# Editing a nanobody against an Asgard MIP18 family-like protein

The target is a MIP18 family-like domain-containing protein from the Asgard group of archaea, and the sequence used here may represent just one domain of it.

Target sequence: MTPEISLSKENVEKAIKEVMHPEITMSLVDLGIATVKEVNNNKVLFEIAIPFPQVPELIINIFKRDLTAAVKKDFPVATIDFTLRIMTEEEQQRFLKSEQENWKGL

The binder is a 122-residue nanobody (VHH), with three binding loops, CDR1 to CDR3, on a supporting framework.

Starting design: QVQLQESGGGLVQAGGSLRLSCAASGNVGNILGMGWYRQAPGKERELVAGINLFGSTNYADSVKGRFTISRDNAKNTVYLQMNSLKPEDTAVYYCAVLVDPGGEVNSNETYWGQGTQVTVSS

Numbering runs sequentially along each chain rather than following an antibody scheme. The site on the target includes a loop carrying P22 and E23, a helix with nonpolar L58, I59 and I62 followed by charged R65 and D66, and the end of the chain from E99 to L106.

All structures and changes in binding described here are predictions, and none has been measured. Each mutant is made from, and compared with, the best design so far, called the reference. Edits are always to the binder.

## 1. G102K and N106A

In CDR3, G102 only grazes target R65, while N106 hydrogen-bonds to the backbone of target E18 and M20 and rests against M20. In this mutant, predicted recognition of the target is about equal to that of the reference, so the starting design stays.

Neither new residue keeps a steady contact, and binder L32 loses touch with target I62. The N106 hydrogen bonds seem dispensable, perhaps because water can replace them.

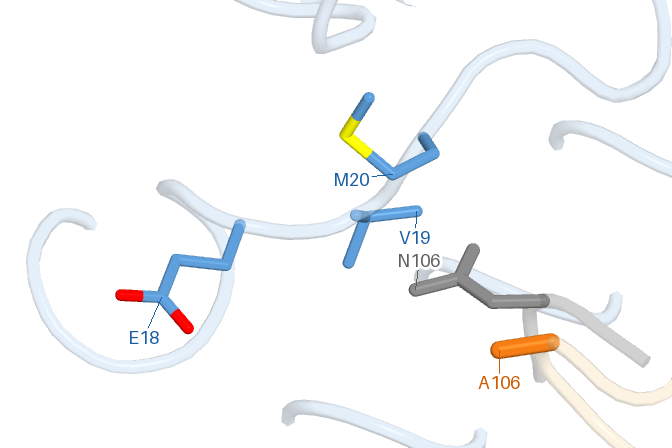
N106A is shown with target E18, V19 and M20, with the old side chain gray, the new one orange and target residues blue. The close-ups each come from a single predicted structure, whose polar contacts are dashed; the text goes by what most predictions agree on, which may be fewer bonds.

## 2. L32Q and T110L

L32 in CDR1 lies against target P22, E23, L58 and I62, and T110 in CDR3 against target L106. Basically, the pair pushes predicted binding downward, and it is dropped.

The mutant cannot be placed reliably on the target, so its contacts are unknown. A polar glutamine may suit the largely nonpolar surroundings of position 32 poorly, though T110L could also be responsible.

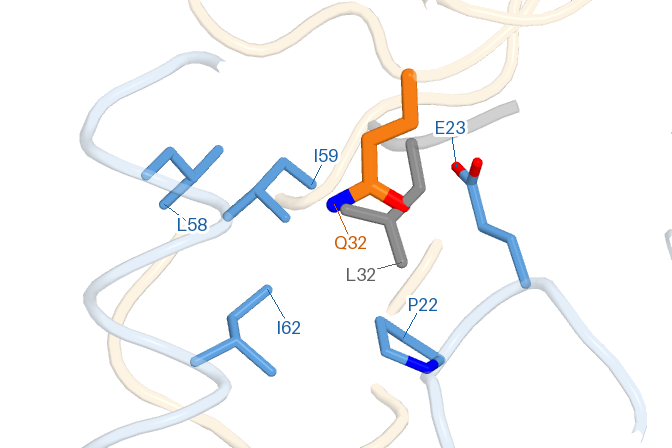
L32Q is shown with target P22, E23, L58, I59 and I62.

## 3. L32F and G103F

The same leucine, which spans the target's loop and helix, now becomes aromatic, as does G103, a CDR3 residue that brushes target R65. As far as predicted binding goes, these edits are detrimental, and neither is kept.

No dependable binding arrangement emerges. Phenylalanine preserves nonpolar character at position 32 but may be the wrong shape, and replacing the glycine may restrict how CDR3 bends.

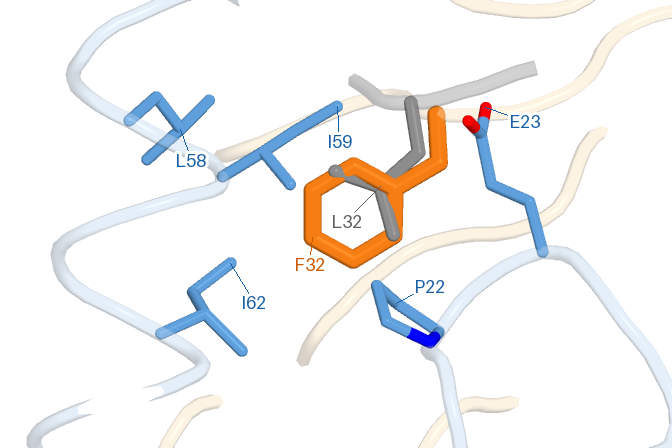
L32F is shown among target P22, E23, L58, I59 and I62.

## 4. L32G and L98Y

Here L32 gives up the side chain that meets the target's loop and helix. L98 in CDR3, which touches target E23 and L106, gains a ring. The edits are expected to render the binder less potent at binding than the reference, which stands.

The modelled complex is too uncertain to read. All three mutants that replace L32 fare worse, which suggests that leucine fits well here, although each carries a second edit.

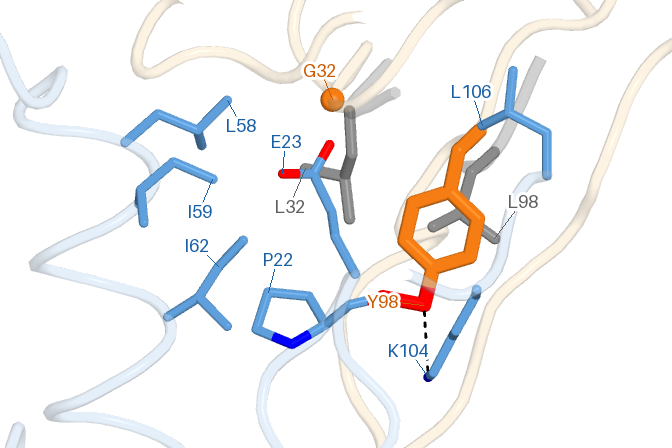
L98Y and L32G are shown with target P22, E23, L58, I62 and L106.

## 5. G29H and G50F

G29 in CDR1 makes only glancing contact with target L58, as does G50 in CDR2 with target W103 and L106. Modelling suggests that, with these edits, the binder loses affinity, so both glycines stay.

There is no trustworthy placement to inspect. A glycine near an interface does not always mark a space to fill, and either position may lack room for a ring.

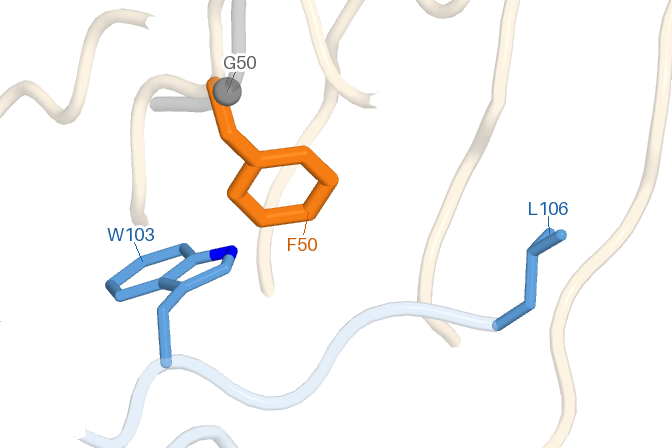
G50F is shown beside target W103 and L106.

## 6. L53K and D100E

L53 in CDR2 hydrogen-bonds through its backbone to target E23 and nestles against P56, L58 and I59. D100 in CDR3 touches target I62 and forms a salt bridge with R65. In this mutant, predicted recognition is poorer than in the reference, and the edits are discarded.

Where the mutant sits is uncertain. Putting lysine's charge on a nonpolar patch is a plausible cost, and the longer glutamate might also misalign the salt bridge.

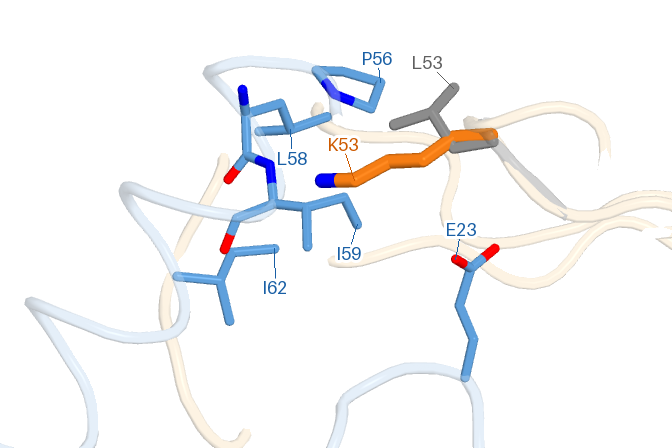
L53K is shown with target E23, P56, L58, I59 and I62, with the mutant superimposed on the reference's pose.

## 7. G33S and F54Y

G33 in CDR1 makes a backbone hydrogen bond to target E23, and F54 in CDR2 leans on target F52 and P56. Basically, the two edits push predicted binding sharply upward, and this mutant becomes the reference.

S33 keeps the backbone bond, adds hydrogen bonds to target E23 and W103, and touches L106. Y54 hydrogen-bonds to target H21 and fits against H21, P51, F52, V55, I59 and F95. Elsewhere, binder N58 gains a bond to the backbone of target W103, while binder L32 loses target I62 and binder N106 loses its bond to target E18.

Both new hydroxyl groups find partners, and tyrosine's probably anchors its ring in a mostly nonpolar pocket. This mutant alone cannot divide the credit between them.

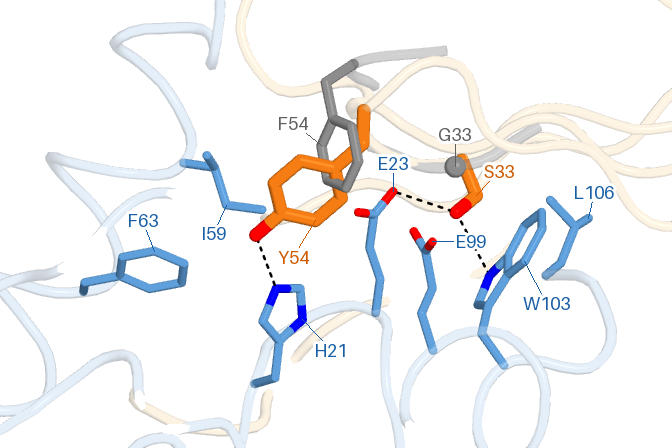
F54Y and G33S are shown with target H21, E23, I59, F63, E99, W103 and L106.

## 8. Y54F and V105T

Y54, bonded to target H21 in that pocket, returns to phenylalanine. V105 in CDR3, which rests on target D66, becomes threonine. As far as predicted binding goes, the combination is strongly detrimental, and the reference is unchanged.

F54 touches only target F52 and F95, whereas T105 keeps its contact with target D66 and adds a hydrogen bond. The lost tyrosine interactions are therefore the likelier cause.

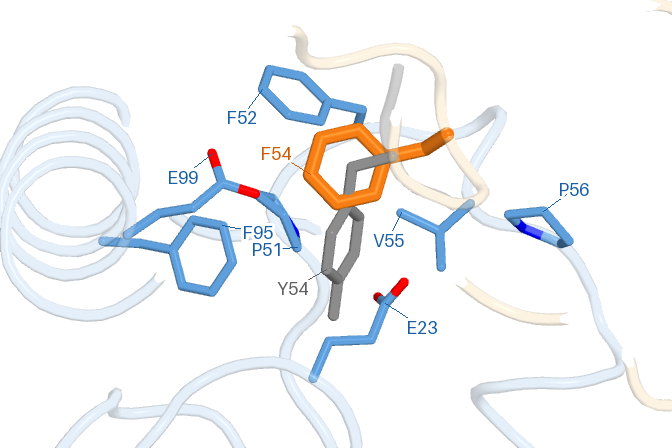
Y54F is shown with target E23, P51, F52, V55, P56, F95 and E99.

## 9. Y54F and E104Q

Y54 again gives up the hydroxyl that reaches target H21, this time alongside an edit to E104, a CDR3 residue that skims target R65. The pair is predicted to render the binder far less potent at binding, and it is set aside.

F54 contacts target F52, P56 and F95 but not H21, and Q104 remains peripheral. Two large losses with different companion edits point to the tyrosine hydroxyl as important.

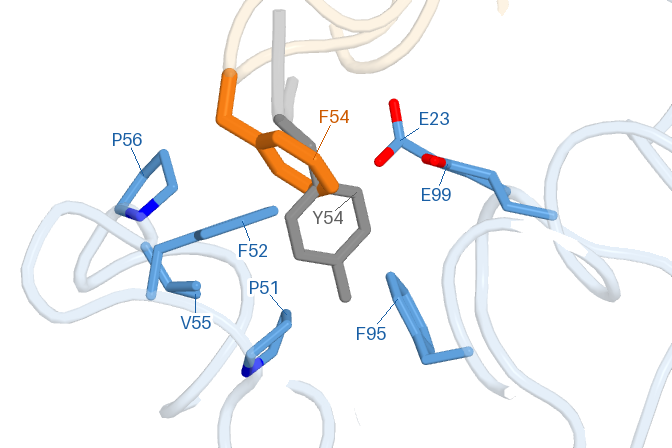
Y54F is shown among target residues including P51, F52, V55, P56 and F95.

## 10. M34F and G35I

These CDR1 neighbours both have only marginal contact with target L106. Modelling suggests that enlarging them costs the binder affinity, so neither edit is carried forward.

F34 has no stable contact, while I35, along with binder L98 and T110, now presses on target L106. Binder T57 gains a backbone bond to target Q100. However, the backbone bond from binder S33 to target E23 disappears, as do the bond from binder N58 to target W103 and the contact of binder A96 with target L106. The added bulk may shift nearby residues away from more useful interactions.

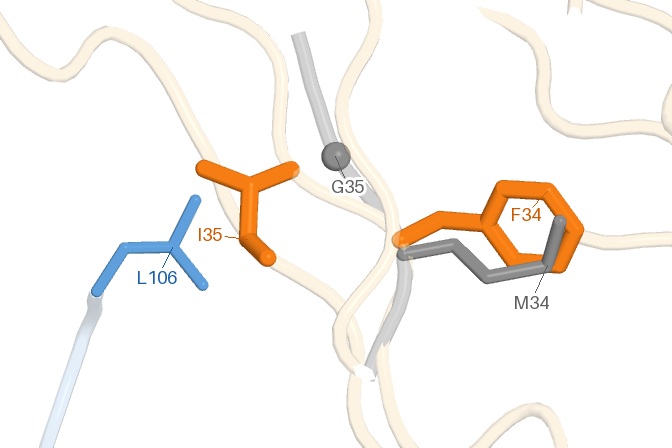
G35I and M34F are shown beside target L106.

## 11. I51F and E104M

I51 in CDR2 scarcely reaches target W103, and E104 lies at the fringe of target R65. In this mutant, predicted recognition is much poorer than in the reference, which is retained.

Both new side chains make only faint contacts. Binder S33 loses its backbone bond to target E23, binder L32 leaves that same glutamate, and binder Y54 leaves target F52, although contacts with target I62, W103 and L106 appear elsewhere. A larger residue at position 51 may distort the neighbouring loops, but E104M cannot be excluded.

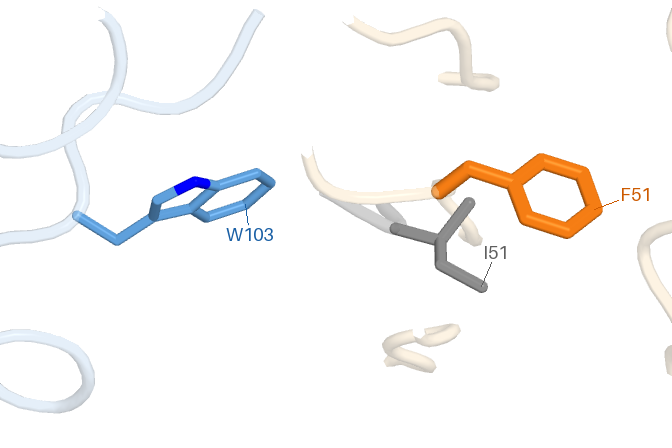
I51F is shown beside target W103.

## 12. L53F and N108D

L53 covers target P56, L58 and I59 and bonds through its backbone to E23. N108 in CDR3 hydrogen-bonds to the backbone of target P22. Basically, these edits push computed binding steeply downward, and both are rejected.

The prediction settles on no reliable complex. Phenylalanine may crowd the leucine's patch. Aspartate cannot donate asparagine's hydrogen bond, and it could bring negative charge near target E23.

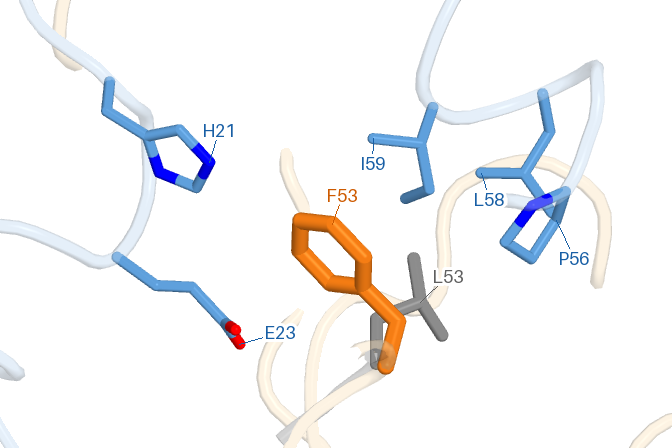
L53F is shown with target H21, E23, P56, L58 and I59.

## 13. L53D and Y54F

These adjacent CDR2 residues occupy the nonpolar patch around target L58 and the pocket at target H21, respectively. As far as predicted binding goes, the edits are highly detrimental, and the reference holds.

No contacts can be assigned with confidence. Y54F already accompanies large losses, so the share due to L53D is unknown, though burying a carboxylate is generally costly.

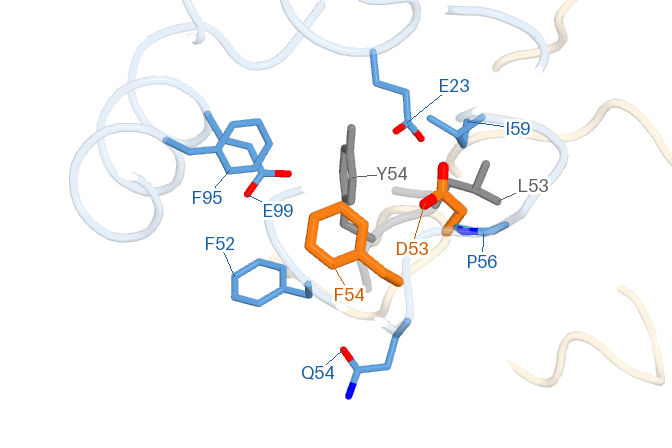
Y54F and L53D are shown with target E23, F52, Q54, P56, I59, F95 and E99.

## 14. S56T and N58L

In CDR2, S56 hydrogen-bonds to target E99, while N58 bonds to the backbone of target W103 and touches W103 and K104. The edits are expected to leave the binder much less potent at binding than the reference, and they are not kept.

T56 still touches target E99 and binder L58 still touches target W103, but both hydrogen bonds are gone. These aliphatic contacts apparently do not repay the loss.

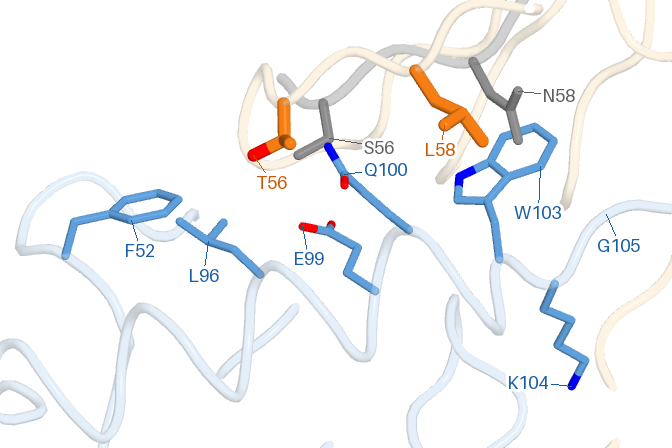
N58L and S56T are shown with target residues including E99, Q100, W103 and K104.

## 15. A96I and V105K

In CDR3, A96 sits against target L106 and V105 against target D66. Modelling suggests that, with these edits, the binder roughly retains its affinity, and the reference stays.

I96 only grazes target L106, and K105 finds no lasting partner, so the possible salt bridge to target D66 does not appear. Elsewhere, binder L53 loses its backbone bond to target E23, while binder Y37 exchanges packing on target L106 for a hydrogen bond. These and other small shifts may cancel out.

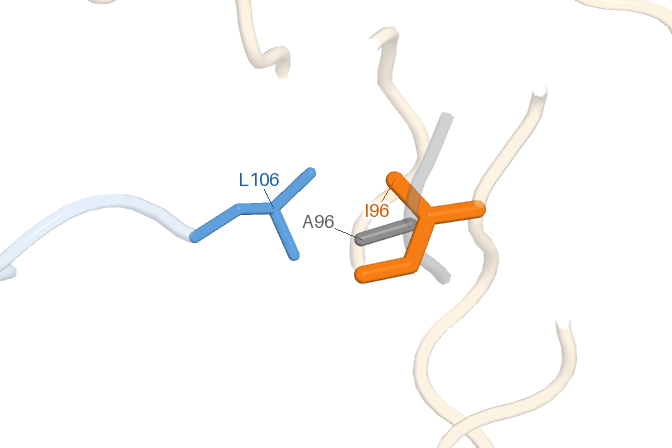
A96I is shown beside target L106.

## 16. N52D and N58F

N52 in CDR2 hydrogen-bonds to target E99 and touches W103. N58 bonds to the backbone of target W103 and lies against W103 and K104. In this mutant, predicted recognition is improved over the reference, and both edits are adopted.

F58 spreads across target E99, Q100 and W103. Binder S33 and L47 also gain packing against target W103, and binder Y37 bonds to the backbone of target L106. A broad ring may repay the lost hydrogen bond at position 58 better than leucine does. D52, however, sits close to the like charges of target E23 and E99. Its contacts do not explain the gain, and it may simply be tolerated.

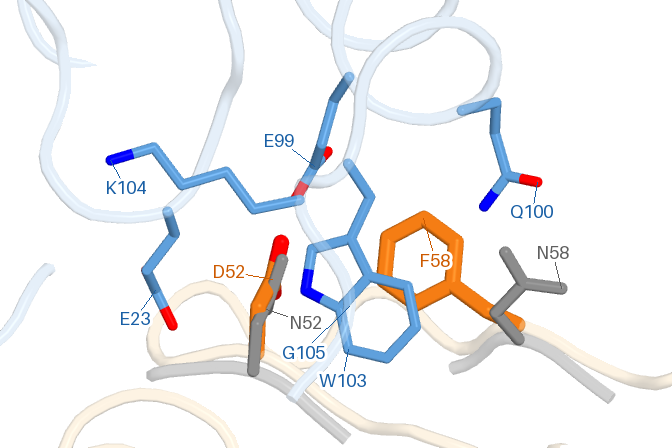
N58F and N52D are shown with target E23, E99, Q100, W103, K104 and G105.

## The resulting design

The best design overall is mutant 16, which carries G33S, N52D, F54Y and N58F. It is predicted to bind far better than the starting design, and its interface is modelled with confidence.

Final sequence: QVQLQESGGGLVQAGGSLRLSCAASGNVGNILSMGWYRQAPGKERELVAGIDLYGSTFYADSVKGRFTISRDNAKNTVYLQMNSLKPEDTAVYYCAVLVDPGGEVNSNETYWGQGTQVTVSS

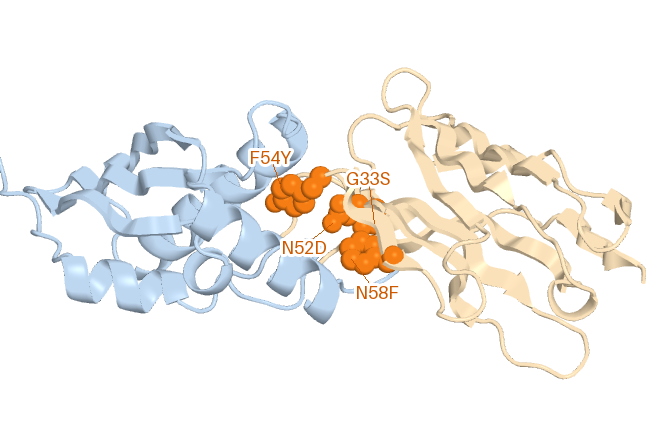
The whole final complex is shown with the target pale blue, the binder pale orange and the side chains that differ from the start as orange spheres.

## What this target wants from a binder

Because the edits come in pairs, preferences at single positions are inferences. The predictions most clearly favor tyrosine at binder position 54, with its ring in the nonpolar pocket and its hydroxyl on target H21. They also favor designs with a small hydrogen-bonding serine at 33, linking target E23 and W103, and an aromatic ring at 58 against target W103.

Around these, the favored designs keep leucines at binder positions 32 and 53 against the target's nonpolar helix face. They also keep the polar links from binder S56 to target E99, binder D100 to target R65 and binder N108 to target P22, while binder Y37 holds target L106. Binder positions 96, 102, 105 and 106 appear more forgiving.

The predictions argue against replacing either leucine, adding bulk at binder positions 34, 35, 50 and 51, and trading the hydrogen bonds at 56 and 58 for aliphatic contacts alone. On this target, they favor well-placed hydroxyl groups and matching shape over added size.